The target is a DUF4265 domain-containing protein from Neisseria: MKSKLTVVYYDLESNIAEEILSGNIMPDGNFLIQEIPLFAPNLALNDIVAIEREDKMLFFDHLIKASGNTTINIVVLDHFPKDLLAAIEEHSGKIRKNGENYLSVNFPPKKYNSDLKGILNRYEEANILSYREACLGFS

The starting binder is an antibody Fv: VH: QVQLVQSGAEVKKPGSSVKVSCKASGYTFNKSGINWVRQAPGQGLEWMGWILLRRRRAYYNPKFKGRVTITADKSTSTAYMELSSLRSEDTAVYYCARRENNLEEYYWGQGTTVTVSS VL: DIVMTQSPDSLAVSLGERATINCRSSQSVSSFGNTYLLEWYQQKPGQPPKLLIYKASSRASGVPDRFSGSGSGTDFTLTISSLQAEDVAVYYCFHMNIFNNTFGGGTKVEIK

Modelled complex:
């Protein structure tokens, strides 16, 4: 059954925030996440999570089964490099944008590796972008 | 301008319950969360849980699972913390604290002393 | 669960001298854009705690600039560059997580 999951998190300014993720309620009552998380840490596309109902809303409770996908969050400080875009595509990455300067990238299991991490590190050291490994999947 | 005023001191017997109130004034109730923190005599600070005011969804320190209930009443701008099955080690000062989004400050109530003795 | 370990438990410092308080987490504190979900609190006897530092290094409103926070990963530091008499207090670090927030054990700062 298609539904929406609310995830509470602390944003970059230490403020309480909410993110809504699309997905499905499974026959066992757990929730399958079917949208790349933008902000919520420690979650990835296709994760299966336990939920808690409050009013007519579903709230994230805890992880049941990791999908093995990796979520990388990127803040663009100067520009988004073309070779990074190419590397993301080469590693089967899927991008979800939030405005012009924020991206969340999903990588399937084993696709986020040291080569891609090296590219991200070089641009971070050059103050071109800032990134975090919001959820590390299977390597 | 923001004030958090807590209910008065309580003396309780083991096995009973206590409910501490925390009334917010001088600011809108719905913008953030209310944390509950306690401090036993001569001890450090211990986080008990918090409530997200807009959704009235509470989160609890696992240590207190099953004994603590945190609620809020939007119409009176008051949050509540109820601790059940009281023990002597629950003797402490109980604080409510409000973190505002987009503020550099964290507002604390004056504290409520709860004494559990036979 | 994350454990926050402060050191030292108590510290005696001469007026005008530097005080350094350390906080170590059992797990890496999440960072993004050089922002850490870590705070420092000051508590004087008989008073509620007062926020000094948020995001590991940002001073709260009205906090004197002799207070500074630093650190990353698992290791964080509160520094009082020139200790004043009114700085005698217990200091706590605080890790923020929606599901379970954790105070350090506290560090008592006294005048030597």
């Amino acid at each position: 059954m298609k539904s929406k999951l609310t995830v509470v998190y602390y944003d970059l300014e230490s403020n309480i925030a909410e993110e809504i993720l699309s997905g499905n309620i499974m026959p066992d009552g757990n929730f399958l996440i079917q949208e790349i998380p933008l902000f919520a840490p420690n979650l990835a596309l296709n994760d299966i999570v336990a939920i808690e109902r409050e009013d007519k809303m579903l709230f994230f409770d805890h992880l049941i089964k990791a999908s093995g996908n990796t979520t990388i969050n990127i803040v663009v400080l100067d520009h988004f490099p073309k070779d990074l875009l190419a590397a993301i595509e080469e590693h089967s990455g899927k991008i979800r944008k939030n405005g012009e300067n924020y991206l969340s990238v999903n990588f399937p299991p084993k696709k986020y590796n040291s080569d891609l991490k090296g590219i991200l590190n070089r641009y971070e050291e050059a103050n071109i972008l800032s990134y975090r490994e919001a959820c590390l999947g299977f390597s | 301008q923001v004030q958090l005023v807590q209910s008065g001191a309580e003396v309780k017997k083991p096995g009973s319950s206590v409910k501490v109130s925390c009334k917010a004034s001088g600011y809108t109730f719905n913008k953030s969360g209310i944390n509950w923190v306690r401090q036993a005599p001569g001890q450090g600070l211990e986080w008990m849980g918090w409530i997200l005011l807009r959704r009235r969804r509470a989160y609890y320190n696992p240590k207190f699972k099953g004994r603590v209930t945190i609620t809020a009443d939007k119409s009176t701008s008051t949050a509540y913390m109820e601790l059940s099955s009281l023990r002597s080690e629950d003797t402490a000062v109980y604080y409510c604290a409000r973190r505002e989004n987009n503020l550099e400050e964290y507002y604390w109530g004056q504290g409520t002393t709860v004494t559990v003795s036979s | 669960d994350i454990v926050m370990t402060q050191s030292p438990d108590s510290l005696a410092v001469s007026l005008g001298e530097r005080a350094t308080i350390n906080c170590r987490s059992s797990q890496s504190v999440s960072s993004f854009g050089n922002t850490y979900l870590l705070e420092w609190y000051q508590q004087k006897p008989g008073q509620p705690p007062k926020l000094l530092i948020y995001k590991a290094s940002s001073r709260a409103s009205g906090v004197p600039d002799r207070f500074s926070g630093s650190g990353s990963g698992t290791d964080f530091t509160l520094t009082i560059s020139s200790l004043q008499a009114e700085d005698v207090a217990v200091y706590y670090c605080f890790h923020m997580n929606i599901f379970n927030n954790t105070f350090g054990g506290g560090t008592k700062v006294e005048i030597k």

Residues are numbered sequentially along each chain, not by an antibody scheme. The site consists mostly of target strands. Light-chain L37, M96 and I98 gather around target Y10, while CDR-H3 meets the stretch from target S14 to I16. In CDR-H2, heavy-chain R55 and R57 lie against target F59 and pair with nearby glutamates. Light-chain K55 pairs with target E13, and light-chain F99 rests on target F60.

All structures and changes in binding described here are computational predictions, not laboratory measurements. Each mutant is built on and compared with the baseline, the best design up to that point.

## Mutant 1: light-chain F32S

Light-chain F32S, in CDR-L1, is predicted to be neutral. The phenylalanine lies across a broad target patch that includes L12, V75, Y131 and R132. Serine gives this up for a hydrogen bond to the backbone of target Y10. Elsewhere, light-chain F99 reaches target D61 and light-chain L37 leaves target S14. Either the new contacts compensate, or the ring contributes less than its many neighbours suggest. The baseline is unchanged.

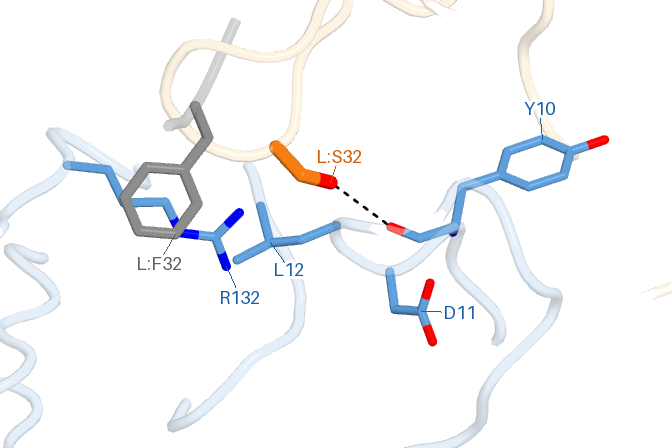
Light-chain F32S, with the old binder laid onto the new pose, the old side chain in gray, the new one in orange, and target Y10, D11, L12 and R132 in blue. These views use one predicted model apiece and draw its polar contacts as dashes; only those that persist from model to model count as bonds in the text.

## Mutant 2: light-chain G33Y

Predicted binding is about the same with light-chain G33Y. The backbone of this CDR-L1 glycine hydrogen-bonds to target S130, whereas the tyrosine leans on target L12, V75 and L77. A polar contact is exchanged for hydrophobic ones, apparently an even trade, and the glycine stays.

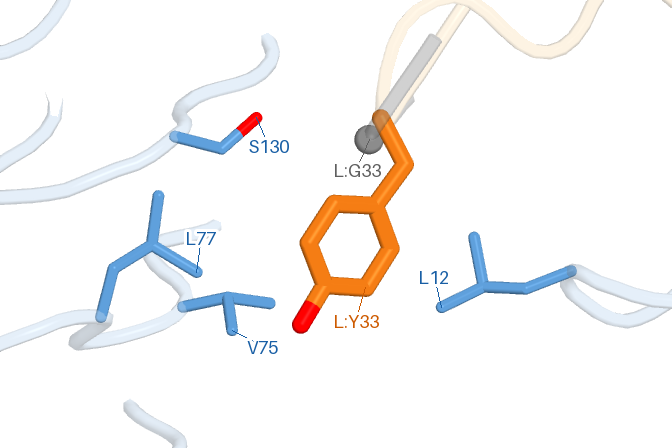
Light-chain G33Y beside target L12, V75, L77 and S130.

## Mutant 3: heavy-chain R55H

Heavy-chain R55H is predicted to be beneficial. In CDR-H2, the arginine forms a salt bridge with target E18 and covers target M57 and F59. Histidine keeps both hydrophobic contacts, and it sits against E18 and hydrogen-bonds to it. A compact ring with polar nitrogens may suit this mixed surface better than a long, flexible side chain, even at the price of a salt bridge. This mutant becomes the baseline.

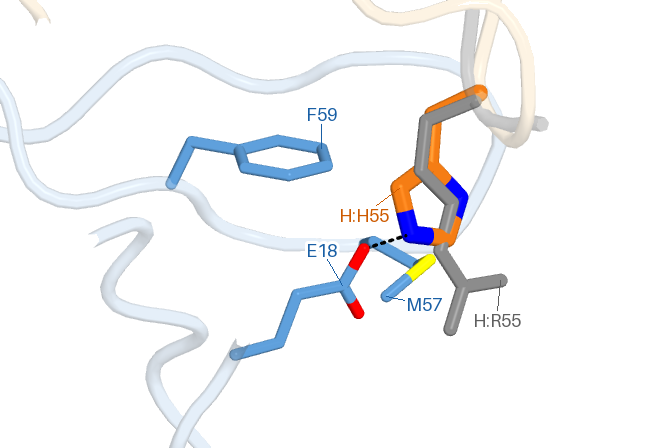
Heavy-chain R55H with target E18, M57 and F59.

## Mutant 4: light-chain L37V

With light-chain L37V, predicted binding is weaker. This CDR-L1 leucine spans target Y10 and S14, but valine reaches only Y10. Both side chains are hydrophobic, so the likely problem is shape: valine is shorter and branches closer to the backbone. The leucine is retained.

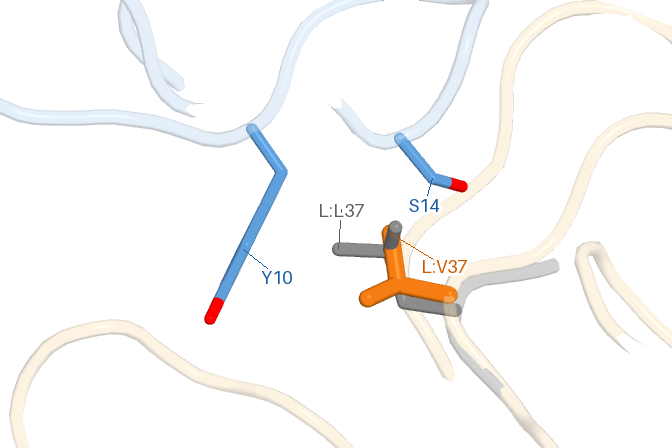
Light-chain L37V with target Y10 and S14.

## Mutant 5: light-chain M96S

Light-chain M96S is predicted to be strongly deleterious and is dropped. From CDR-L3, the methionine presses against the ring of target Y10. The serine mutant cannot be placed reliably on the target, so its contacts are unknown. A reasonable inference is that a small polar side chain cannot supply the hydrophobic surface that Y10 needs.

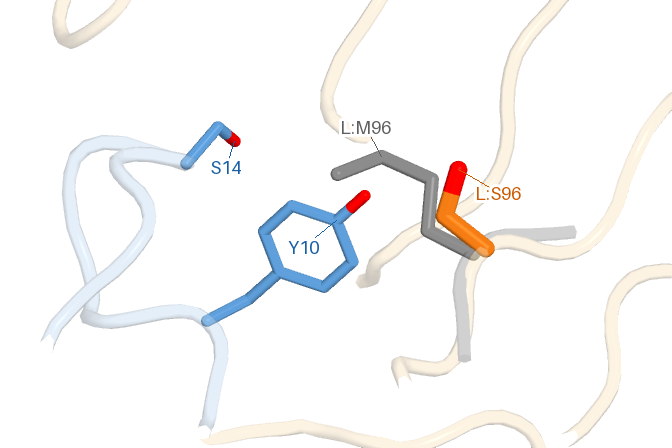
Light-chain M96S near target Y10 and S14.

## Mutant 6: heavy-chain N101D

Heavy-chain N101D leaves predicted binding essentially unchanged. Asparagine and aspartate have nearly the same shape, and both lie against target N15 from this CDR-H3 position. The added charge finds no evident partner, and the mutation is not carried forward.

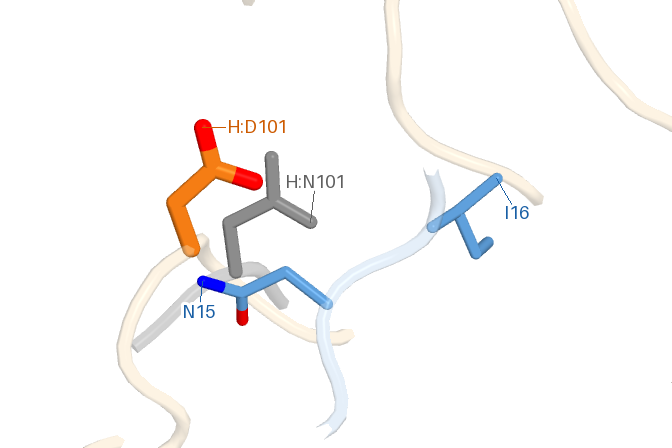
Heavy-chain N101D beside target N15 and I16.

## Mutant 7: light-chain F32D

Predicted binding is stronger with light-chain F32D, which joins heavy-chain R55H in the baseline. Aspartate abandons most of the patch that phenylalanine covers, but stays against target R132 and forms a salt bridge with it. Across the interface, heavy-chain R57 gains a salt bridge to target E54, a contact seen in the starting design but missing from the preceding baseline.

Serine here is neutral on the starting design, so removing the ring is probably not enough. The benefit more plausibly comes from placing a negative charge beside the target's arginine.

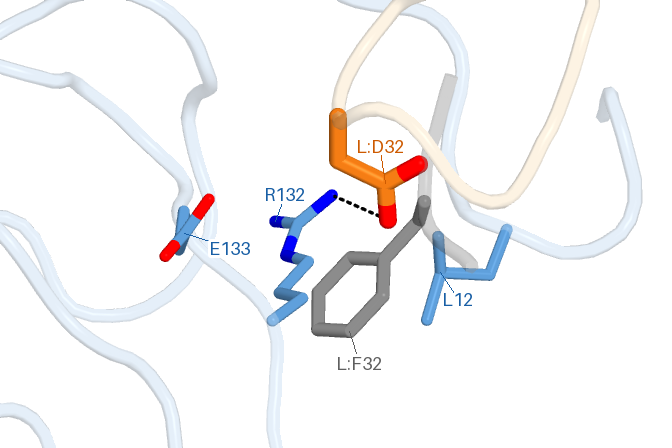
Light-chain F32D with target L12, R132 and E133, the old binder laid onto the new pose.

## Mutant 8: light-chain N101R

Light-chain N101R, in CDR-L3, is predicted to be deleterious. The asparagine only grazes target Y10, whereas arginine hydrogen-bonds to it. The contacts do not explain the loss, and they show that an extra hydrogen bond need not make a better design. The baseline keeps its asparagine.

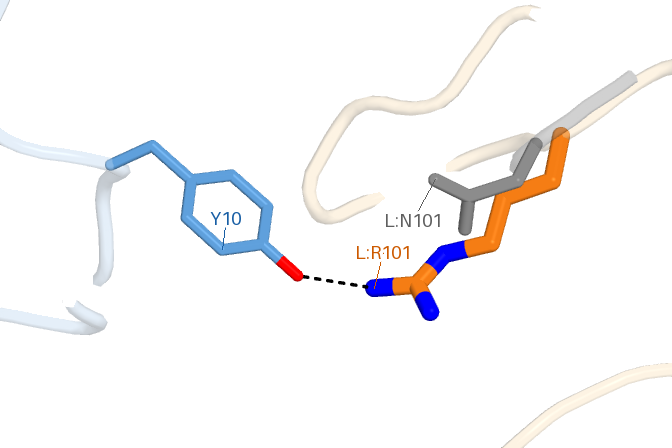
Light-chain N101R next to target Y10.

## Mutant 9: heavy-chain R57N and light-chain K55H

Together, heavy-chain R57N and light-chain K55H make predicted binding much weaker. In the baseline, the CDR-H2 arginine lies along target F59 and forms salt bridges with target E52 and E54. The CDR-L2 lysine touches target S14 and pairs with target E13.

The mutant yields no trustworthy model of the complex. Removing positive charge opposite two acidic areas is a likely cause, but the loss cannot be assigned to either mutation alone. Neither is kept.

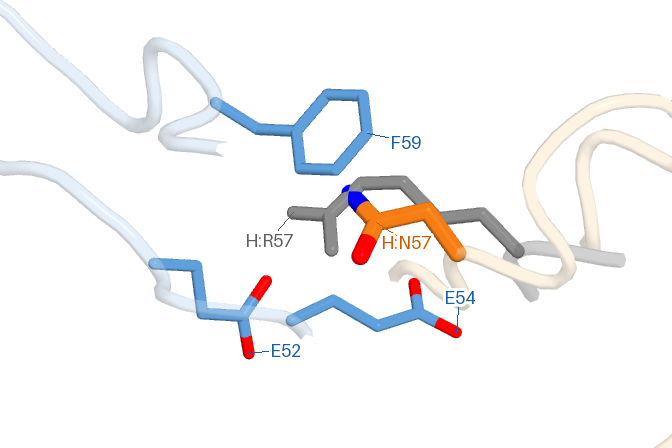
Heavy-chain R57N with target E52, E54 and F59.

## Mutant 10: light-chain L37P

Light-chain L37P weakens predicted binding and is set aside. Where leucine meets target Y10 and S14, proline makes no consistent contact. Heavy-chain R99 also loses its hydrogen bond to the backbone of target S14, although heavy-chain R54 gains a salt bridge with target E18. As with valine, lost reach is a plausible cause, and proline may also constrain the local backbone.

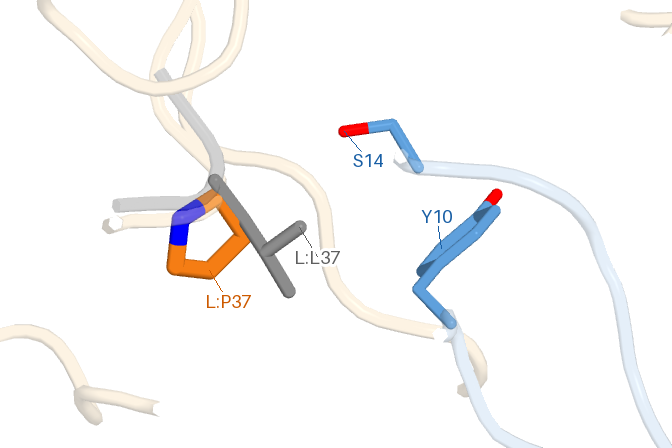
Light-chain L37P with target Y10 and S14.

## Mutant 11: light-chain L37Y

Light-chain L37Y is predicted to be strongly deleterious. Tyrosine preserves the contacts with target Y10 and S14 and adds hydrogen bonds to the backbone of target Y10 and D11. Elsewhere, heavy-chain R54 again pairs with target E18, while heavy-chain N102 loses its hydrogen bond to target N15.

The local contacts do not account for so large a loss, though the bulkier ring may shift neighbouring loops. Since valine, proline and tyrosine all fall short, this position appears to need leucine's size and shape, and leucine stays.

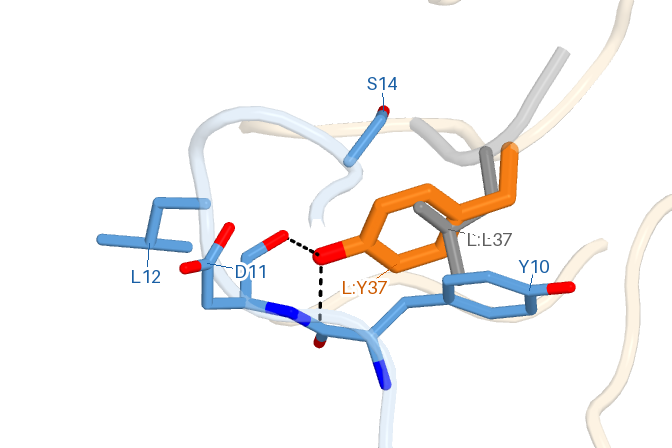
Light-chain L37Y among target Y10, D11, L12 and S14.

## Mutant 12: light-chain D32Y and K55Q

Predicted binding is far weaker when light-chain D32Y is combined with light-chain K55Q. The salt bridges to target R132 and E13 both disappear. The tyrosine merely brushes target P41, and the glutamine hydrogen-bonds to the backbone of target L12. Heavy-chain R57 also loses its salt bridge to target E54, and heavy-chain N102 its hydrogen bond to target N15. Lost charge pairing probably matters, but each mutation's share is unknown. Both are discarded.

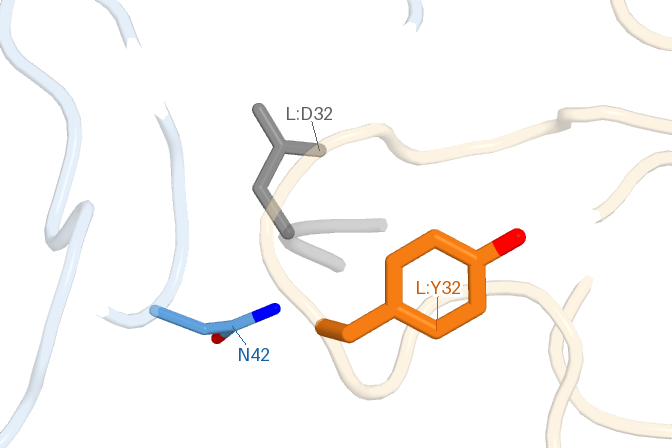
Light-chain D32Y near target N42, the old binder laid onto the new pose.

## Mutant 13: heavy-chain R57K and light-chain N97D

The combination of heavy-chain R57K and light-chain N97D is predicted to be beneficial. Like arginine, lysine lies against target E52, E54 and F59, though it forms a salt bridge only with E52. In CDR-L3, the aspartate makes the same marginal contact with target Y10 as the asparagine it replaces. These contacts offer no clear reason for the gain, and neither mutation is tested alone. Both enter the baseline.

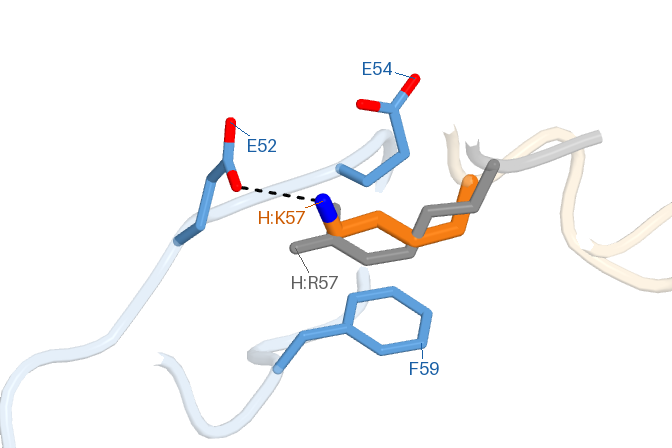
Heavy-chain R57K with target E52, E54 and F59.

## Mutant 14: heavy-chain N101E

Heavy-chain N101E is predicted to be neutral. Glutamate has only a glancing contact with target N15, where asparagine sits more closely, while heavy-chain L103 comes to rest on target S14. Together with the aspartate result, this suggests a position that tolerates modest changes in length and charge. The baseline stands.

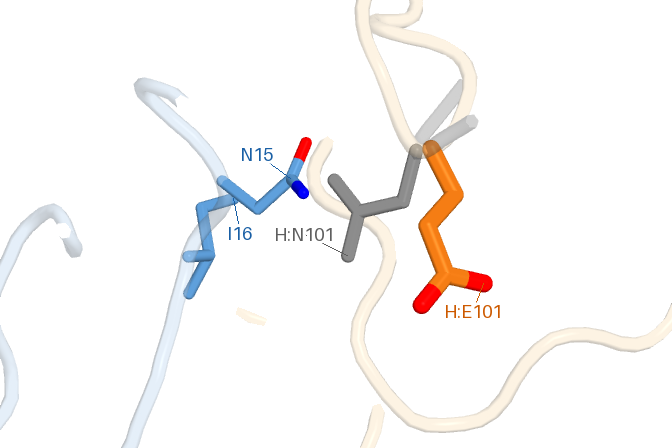
Heavy-chain N101E beside target N15 and I16.

## Mutant 15: heavy-chain K57N and light-chain F99K

Heavy-chain K57N with light-chain F99K gives much weaker predicted binding. The asparagine still touches target F59 but no longer reaches target E52 or E54. In CDR-L3, the new lysine forms a salt bridge with target D61 but loses the phenylalanine's contact with target F60. Heavy-chain W50 gains a contact with target Y10.

Either the lost charge pair or the lost aromatic contact could be responsible. Both mutants carrying heavy-chain N57 fare badly, but each has a second mutation, so the evidence is only suggestive. Neither mutation is adopted.

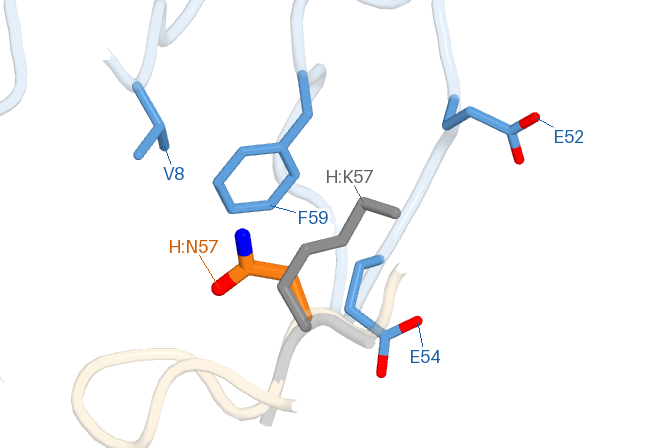
Heavy-chain K57N with target V8, E52, E54 and F59.

## The resulting design

The best design is mutant 13, which carries heavy-chain R55H and R57K with light-chain F32D and N97D. Its predicted binding is much stronger than that of the starting design, and its interface is modelled with confidence.

Its sequence is: VH: QVQLVQSGAEVKKPGSSVKVSCKASGYTFNKSGINWVRQAPGQGLEWMGWILLRHRKAYYNPKFKGRVTITADKSTSTAYMELSSLRSEDTAVYYCARRENNLEEYYWGQGTTVTVSS VL: DIVMTQSPDSLAVSLGERATINCRSSQSVSSDGNTYLLEWYQQKPGQPPKLLIYKASSRASGVPDRFSGSGSGTDFTLTISSLQAEDVAVYYCFHMDIFNNTFGGGTKVEIK

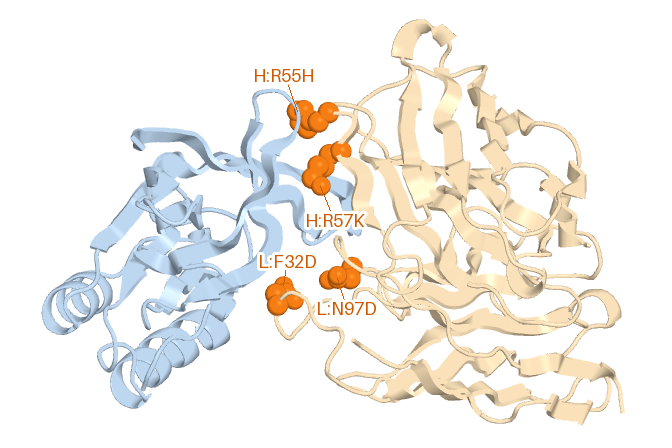
The whole final complex, with the target in pale blue, the binder in pale orange, and the side chains that differ from the start as orange spheres.

## What the target wants

The predictions favor a closely fitted hydrophobic group around target Y10, made of light-chain L37, M96 and I98. Leucine is preferred to both smaller and larger replacements at light-chain 37, and methionine is much preferred to serine at light-chain 96. Further nonpolar contacts come from light-chain F99 on target F60, heavy-chain W50 on target I16 and heavy-chain L52 on target V8, although no mutant isolates their contributions or that of light-chain I98.

Around this core, the predictions favor side chains that complement the target's charged residues: aspartate at light-chain 32 beside target R132, and a hydrogen-bonding histidine at heavy-chain 55 between target E18, M57 and F59. The double mutants also suggest keeping a long, positive side chain at heavy-chain 57 for target E52 and E54, and a lysine at light-chain 55 for target E13. Light-chain 33 and heavy-chain 101 tolerate the replacements tried.

The changes to avoid, by these predictions, are resizing the hydrophobic side chains around target Y10, placing arginine at light-chain 101, and stripping the positive charges that face target E13 and E52. A new hydrogen bond or salt bridge is not enough to offset such changes in any of these mutants.